A protein surface rich in aromatic and aliphatic side chains, with charged groups scattered among them, poses a double problem. A partner must match the shape of the nonpolar parts while leaving each nearby charge either solvated or paired. The DUF596 domain-containing protein from Gammaproteobacteria presented such a surface, here to a nanobody of 124 residues.

Target sequence: MHPAEFSFADRREIFFWALTRLLKEGRIKLAKHGKFLEGSVDEQVERFRQAFPKTEEEMEDGIWFFDESCPGGAVWVLEDGSLEWT

Starting nanobody: QVQLQQSGGGLVQAGGSLRLSCAASGRTFSILAVGWFRQAPGKEREFVGGILLLGGKTTYADSVRGRFTISRDDAKATVYLQMNSLKPEDTAVYYCATGLLVFISTRPESYDIWGQGTQVTVSS

Co-folded model of the target and the binder:
């Protein structure tokens, strides 16, 4: 979706920025094994940053998001306050 | 800002194929996910499939799995929906969508930027 001038590392940073914004705005929560992640937004995003693959090949076409090393998945917080578990 | 311009679509006989295009413009580097939805008359928009652009993972609704394929061309900032083995039940207006997303959502409410829609009509 963008020119080669934006590396995988650049796209990773956009992901962390978007994740931070969604969490701070209360639009999502993160959960793993049915439990919400603990810690501040910044602490949760830092766990993602530490675990996130360094190369696009290691994403395995997106399979990494389901791997045990991924800190969590999104739970969408709907406008009425209810939750959509993903 | 991001804008989505759709193209493709039209009338096709059952068993036929069409390819829809969703071209992004503006701040395209900020797009992390694209979803495809469809809406038949009198029905609500339903999820068709989506792609996570970081890594390329695709997800499909059960009703289209194995028949529809999502792909992308990063140089053209375009996502495609290849629709094969079309059925009359696939007749709908198709939409591509994006927004502030880090994961694919099957809910239209999670998307805030929408293409204009493309009619697909499958005759028997």
């Amino acid at each position: 979706m963008h020119p080669a001038e934006f590396s995988f590392a650049d796209r990773r940073e956009i992901f962390f920025w978007a994740l931070t914004r969604l969490l701070k705005e209360g639009r999502i929560k993160l959960a793993k094994h049915g439990k919400f992640l603990e810690g501040s937004v910044d602490e949760q995003v830092e766990r993602f940053r530490q675990a996130f693959p360094k190369t696009e090949e290691e994403m395995e076409d997106g399979i990494w998001f389901f791997d045990e090393s991924c800190p969590g998945g999104a739970v969408w917080v709907l406008e009425d306050g209810s939750l959509e578990w993903t | 800002q991001v804008q989505l311009q759709q193209s493709g679509g039209g009338l096709v006989q059952a068993g036929g194929s069409l390819r829809l295009s969703c071209a992004a413009s503006g701040r395209t580097f900020s797009i992390l996910a694209v979803g495809w939805f469809r809406q038949a008359p009198g029905k609500e928009r339903e999820f068709v499939g989506g792609i996570l652009l970081l890594g390329g993972k695709t997800t499909y609704a059960d009703s289209v799995r194995g028949r529809f394929t999502i792909s992308r061309d990063d140089a053209k900032a375009t996502v495609y929906l290849q629709m094969n083995s079309l059925k009359p039940e696939d007749t709908a207006v198709y939409y591509c969508a994006t927004g502030l997303l880090v994961f694919i959502s099957t809910r239209p409410e999670s998307y805030d930027i929408w293409g204009q829609g493309t009619q697909v009509t499958v005759s028997s």

All structures and outcomes below were computed rather than measured, so every verdict on binding is a prediction drawn from a modeled interface. Residues are numbered sequentially along each chain, not by an antibody scheme.

In the starting model, CDR1 lay against the target's Phe6, Ile14 and Phe15, and CDR2 reached from target Phe8 to Phe65. CDR3 covered the helical face from target Phe15 to Leu22 and continued onto the strand bearing Trp76. This design served as the initial running best.

Trial 1 combined T28P+L32F+F103L and was predicted to be strongly deleterious. In the nanobody's CDR1, Thr28 had made no steady contact, while Leu32 had rested on target Ile14 and Phe15. Phe103, in CDR3, had lain against target Phe65 and Ala74. The variant could not be placed with confidence, and the loss could not be assigned to any one change.

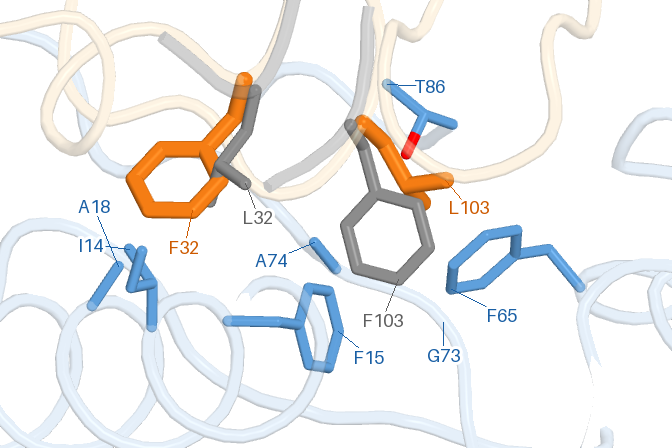
F103L and L32F near target Ile14, Phe15, Phe65 and Ala74, with old side chains in gray, new ones in orange and target residues in blue. Throughout, dashed lines are the polar contacts of just the one model drawn; only those that persist from model to model count as bonds in the text.

In trial 2, L32K alone was predicted to be very harmful. Leucine's contacts with target Ile14 and Phe15 gave way to an uncertain pose. Lysine probably suited this spot poorly because its charge would have to shed water beside nonpolar side chains.

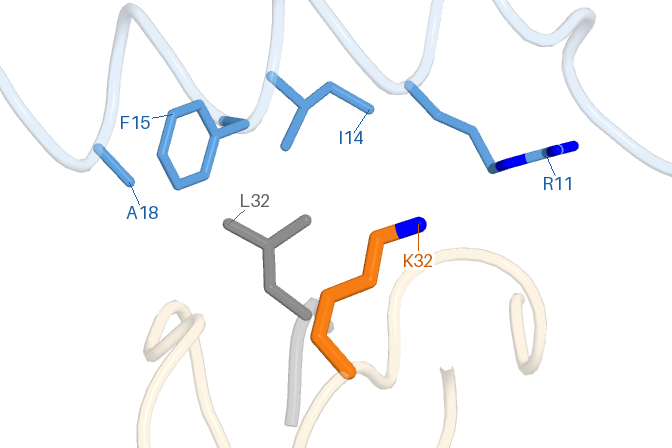
L32K beside target Arg11, Ile14, Phe15 and Ala18.

Trial 3 made the CDR3 change L101S, which was predicted to be deleterious. The leucine had leaned on target Trp76, and with serine no reliable pose emerged. A small, polar side chain presumably offered the indole ring too little hydrocarbon surface.

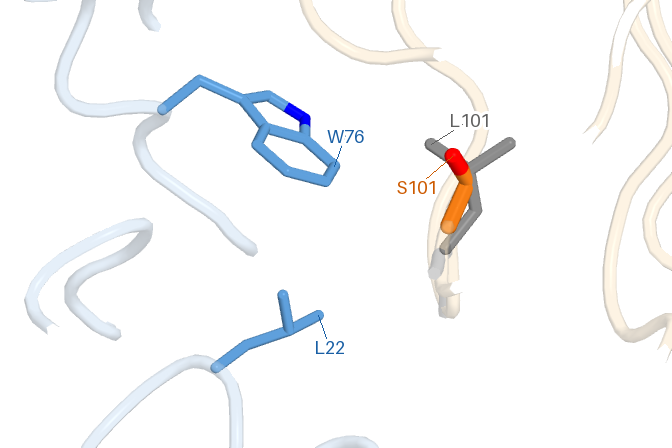
L101S near target Leu22 and Trp76.

T28R+G56I+F103L, in trial 4, was predicted to be harmful. The nanobody's Thr28 had lacked a steady partner, Gly56 in CDR2 had only grazed target Asp61, and Phe103 had touched target Phe65 and Ala74. The variant's placement was uncertain. The recurrence of F103L cast suspicion on losing that aromatic ring, but the change was never tested alone.

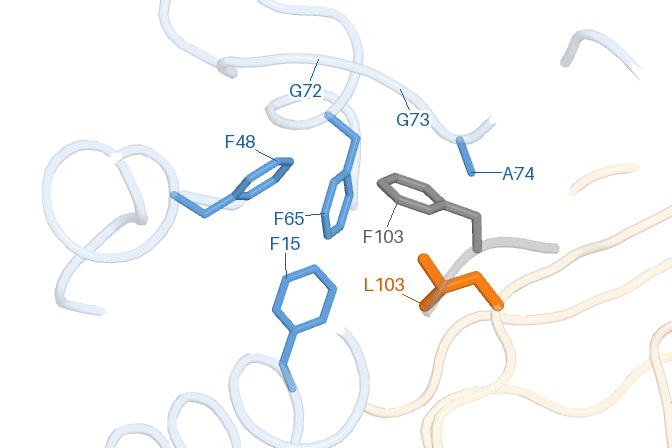
F103L near target Phe15, Phe65 and Ala74, with the variant laid onto the earlier design's pose.

For trial 5 the change was L100Q, in CDR3, and it was predicted to be deleterious. Leucine had spanned the target helix at Trp17, Ala18, Arg21 and Leu22, whereas the glutamine variant had no dependable pose. Glutamine is similar in size, so its polar amide was a likely source of the mismatch.

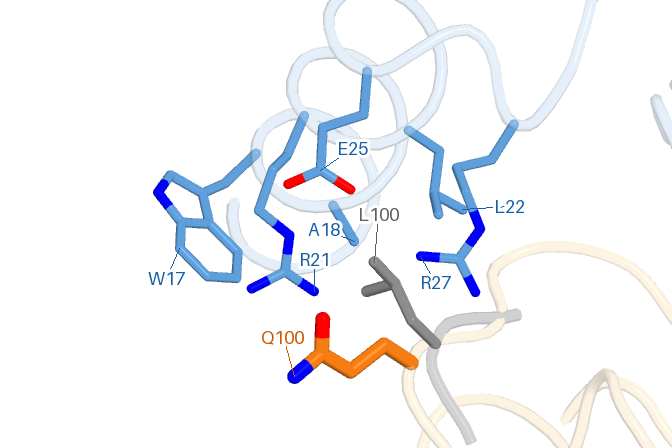
L100Q against target Trp17, Ala18, Arg21 and Leu22.

Trial 6 introduced D112E, also in CDR3, and was predicted to be neutral. Aspartate had scarcely reached target Arg27, while the longer glutamate formed a salt bridge with it. The nanobody also gained contacts from Ala24 and Ile31 to target Met1, and from Phe29 to target Pro3. An ion pair may repay little more than the cost of desolvating its charges, which could explain the even result. The change was not kept.

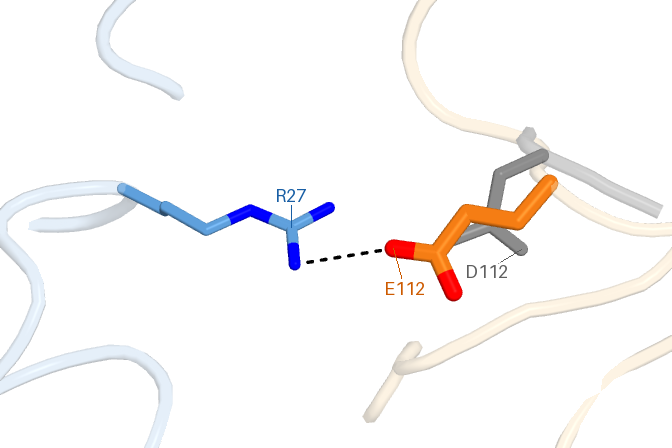
D112E beside target Arg27.

In trial 7, V102N was predicted to be strongly deleterious. This CDR3 valine had nestled among target Phe15, Ala18, Leu19 and Leu22, and the model could not settle the asparagine variant on the target. Those side chains offer an amide no hydrogen-bonding partner, so burying it would probably be costly.

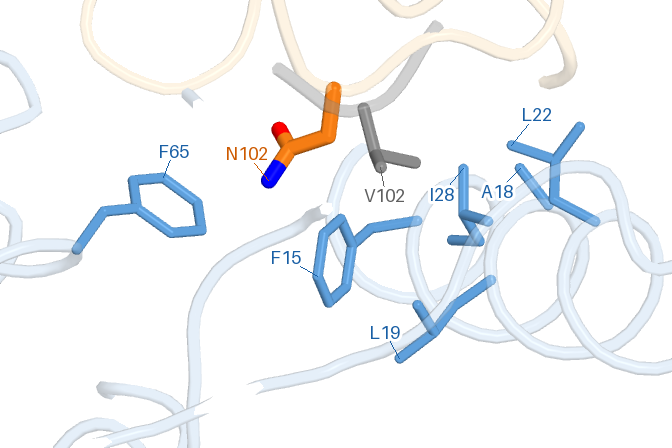
V102N among target Phe15, Ala18, Leu19 and Leu22.

L100G, the change in trial 8, was predicted to be harmful. It removed the side chain that had covered target Trp17, Ala18, Arg21 and Leu22, and no trustworthy pose remained. Taken with the glutamine result, this suggested that the position needed nonpolar bulk, although glycine may also have loosened the loop.

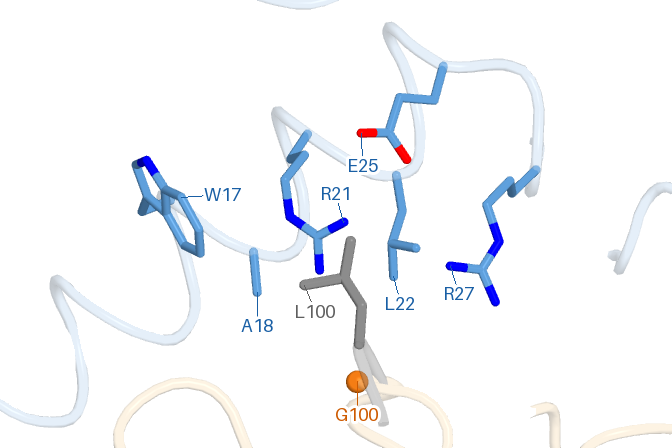
L100G near target Trp17, Ala18, Arg21 and Leu22.

Trial 9 made the CDR2 change L52M, which was predicted to be beneficial. Methionine lay against target Phe65, as leucine had. Elsewhere, the nanobody's Phe103 gained contact with target Phe15, and its Leu100 lost contact with target Trp17. The unbranched, flexible thioether may have fitted the aromatic ring more closely, though the contacts alone did not establish this. The variant became the running best.

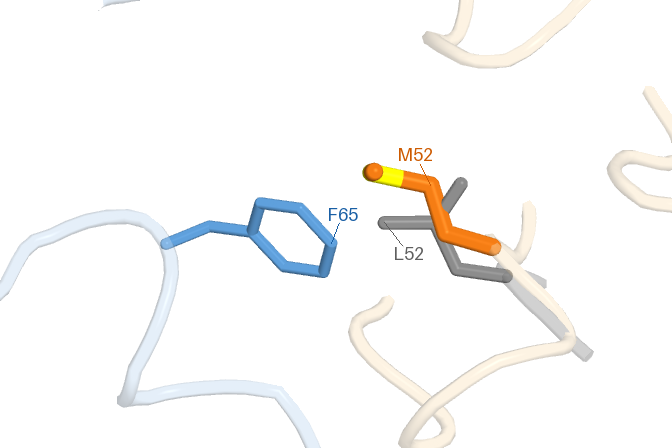
L52M against target Phe65.

Trial 10 added L32I to that design and was predicted to be deleterious. Isoleucine touched target Ile14 and Phe15 just as leucine had, and the nanobody's Leu100 regained target Trp17. These contacts did not explain the loss. Branching closer to the backbone may have suited the CDR1 loop less well.

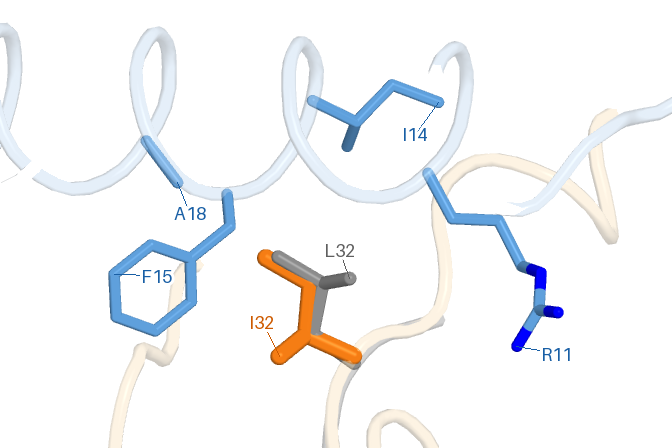
L32I beside target Ile14 and Phe15.

In trial 11, the CDR3 change S110V was predicted to be highly beneficial. Serine had only brushed target Arg27 and Trp76. Valine settled against the tryptophan and made a backbone hydrogen bond to the arginine. Its methyl groups probably covered indole surface that serine had left open, and its β-branching may have steadied the backbone for that bond. S110V joined L52M in the running best.

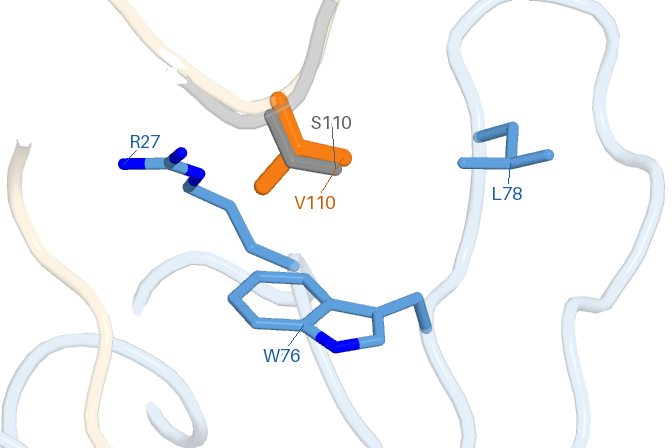
S110V near target Arg27, Trp76 and Leu78.

Trial 12 tested L32I in this new background, where it was predicted to be harmful. Leucine here touched only target Ile14, and isoleucine reached Phe15 as well. However, the nanobody's Phe103 lost target Phe15, and its Val110 lost the backbone hydrogen bond to target Arg27. A local gain thus seemed to come at the expense of CDR3, and being nonpolar was evidently not enough at position 32.

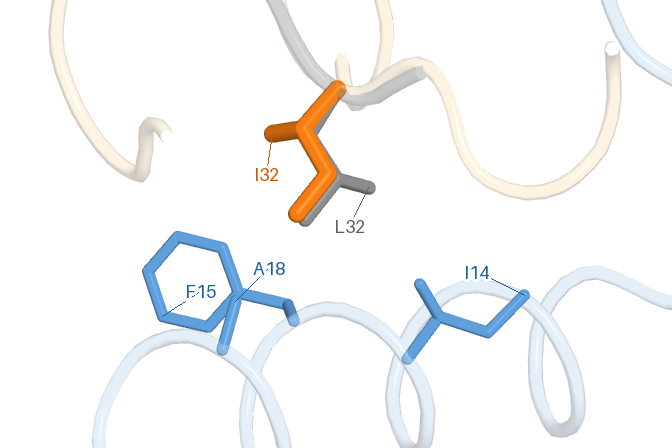
L32I near target Ile14, Phe15 and Ala18.

F29I+L54V+L101V, in trial 13, was predicted to be helpful. In CDR1, Phe29 had touched target Phe6 and Ile14, and isoleucine kept these while adding His2, Pro3 and Arg11. In CDR2, Val54 retained leucine's contacts with target Phe8, Arg11, Phe15 and Phe52, and in CDR3, Val101 stayed on target Trp76. The nanobody's Lys57 gained target Phe65, while its Val102 lost target Leu19. Compact, branched side chains may have allowed closer seating, but no single change could be credited. All three passed into the running best.

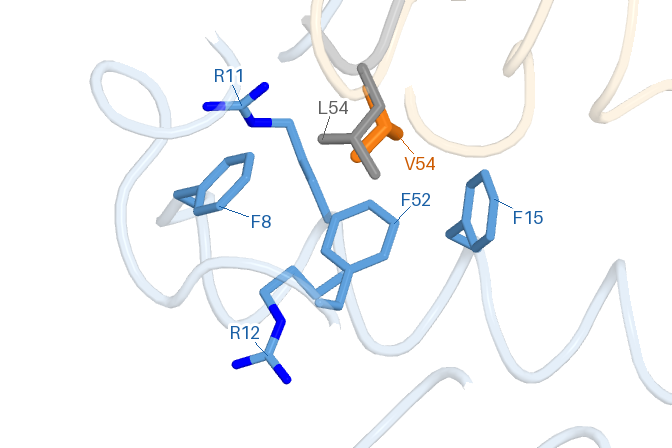
L54V among target Phe8, Arg11, Phe15 and Phe52.

Trial 14 combined I29T+L32M+V102L and was predicted to be very deleterious. Threonine kept target Pro3 and Phe6 but gave up isoleucine's contacts with His2, Arg11 and Ile14. Methionine added target Phe15 to Ile14, and Leu102 kept target Phe15 and Ala18 while exchanging Leu22 for Leu19. The nanobody's Phe103 gained a backbone hydrogen bond to target Trp76, and its framework Asp74 lost a hydrogen bond to target His2. Thinner packing at position 29 or crowding at 102 could have contributed, but the effects were not separable.

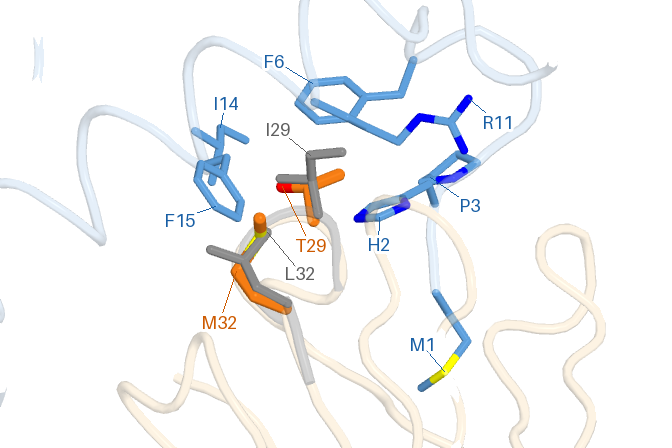
I29T and L32M near target Pro3, Phe6, Ile14 and Phe15.

In trial 15, L100R was predicted to be strongly harmful. Leucine's packing on target Ala18, Arg21 and Leu22 was replaced by a salt bridge to target Glu25, which put the new positive charge close to target Arg21 and Arg27. The nanobody's Ile29 also lost target Arg11. As with glutamine and glycine, the nonpolar cover was probably missed, and here repulsion may have added to the cost.

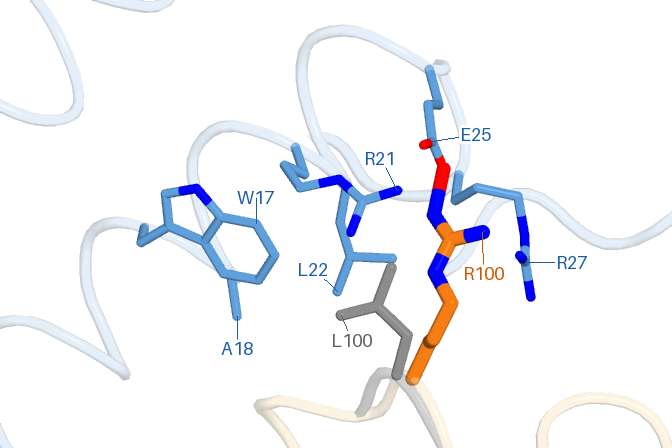
L100R near target Arg21, Leu22, Glu25 and Arg27.

The CDR2 change G55H, in trial 16, was predicted to be markedly deleterious. Glycine had formed a backbone-to-backbone hydrogen bond with target Gly62. Histidine instead pressed against target Met59, Gly62 and Phe65, and the bond disappeared. The nanobody's Met52 lost target Phe65, Val54 lost target Phe8, and Ile29 lost target Arg11. The added side chain appeared to wedge the loop away from its partners.

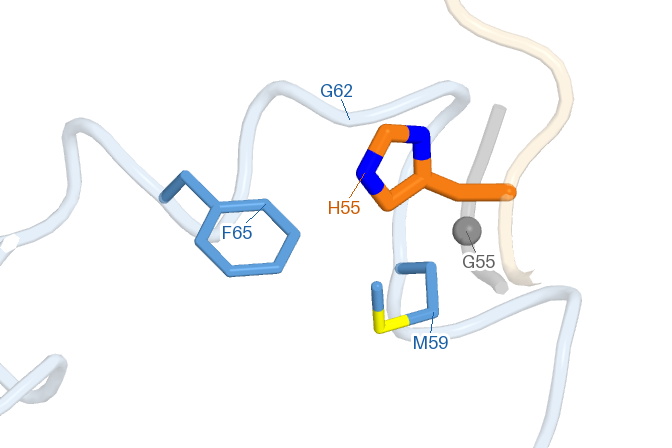
G55H against target Met59, Gly62 and Phe65.

Trial 17 was the reversion M52L, and it was predicted to be harmful. Either residue touched target Phe65. With leucine, the nanobody's Leu32 and Val102 regained target Phe15 and Leu19 respectively, and its Asp74 formed a salt bridge with target Arg11. Its Ala24 and Ile31, however, lost target Met1, and Ile29 lost target Arg11. The preference for methionine therefore held in a second background, perhaps through a subtle effect on how the whole nanobody sat.

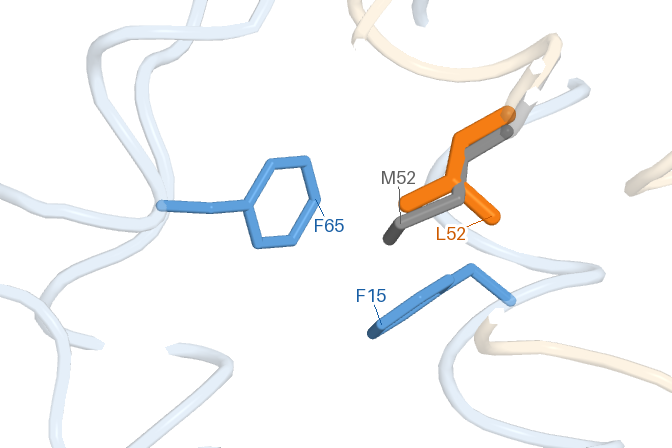
M52L near target Phe15 and Phe65.

In trial 18, G55D was predicted to be strongly deleterious. Aspartate lay against target Met59 and Phe65, at the cost of glycine's backbone bond to target Gly62. New hydrogen bonds linked the nanobody's Val54 backbone to target Arg11 and its Asp74 to the backbone of target His2. Meanwhile Ile29, Val54 and Lys57 lost target Arg11, Phe8 and Phe65, respectively. Since histidine and aspartate differ in charge and shape, the shared problem was probably the presence of a side chain where the backbones met.

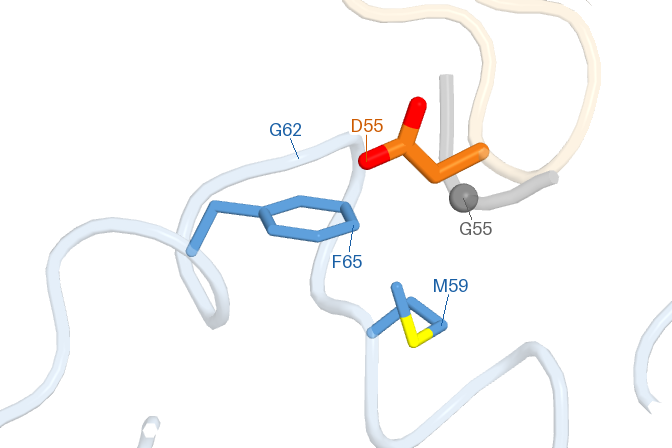
G55D near target Met59, Gly62 and Phe65.

The best design overall was that of trial 13, carrying F29I+L52M+L54V+L101V+S110V. It had a confidently modeled interface and was predicted to bind far better than the starting nanobody.

Final nanobody: QVQLQQSGGGLVQAGGSLRLSCAASGRTISILAVGWFRQAPGKEREFVGGIMLVGGKTTYADSVRGRFTISRDDAKATVYLQMNSLKPEDTAVYYCATGLVVFISTRPEVYDIWGQGTQVTVSS

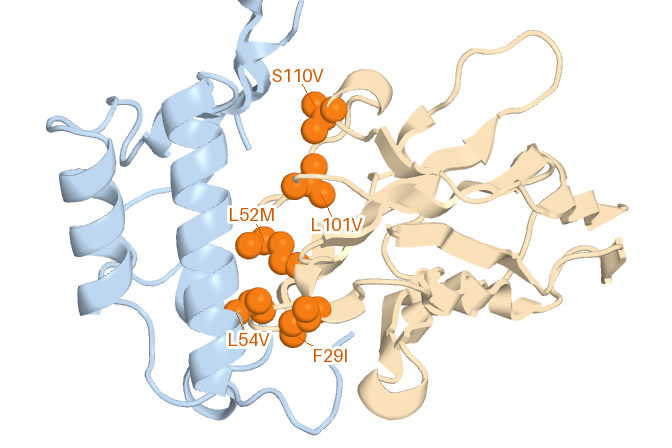
The whole final complex, with the target in pale blue, the nanobody in pale orange and side chains that differ from the start as orange spheres.

For this target, the predictions favored closely fitted nonpolar side chains. In CDR3, they preferred leucine at position 100 and valine at 102 against the target helix bearing Ala18 and Leu22, with aliphatic residues at 101 and 110 on target Trp76. Valine at 110 gave the largest predicted gain. Phe103 remained against target Phe15, Phe65 and Ala74, although its importance was never isolated.

In CDR2, the predictions favored methionine at 52 against target Phe65 and glycine at 55 for the backbone bond to target Gly62. In CDR1, they favored leucine at 32 beside target Ile14, even over its isomer. Ile29, Val54 and Val101 were supported only as a set.

The changes to avoid, by the same predictions, were polar or charged residues at nanobody positions 32 and 100 to 102, loss of bulk at 100, and a side chain at 55. New salt bridges brought no predicted advantage, whether added at position 112 or obtained at 100 in exchange for nonpolar packing.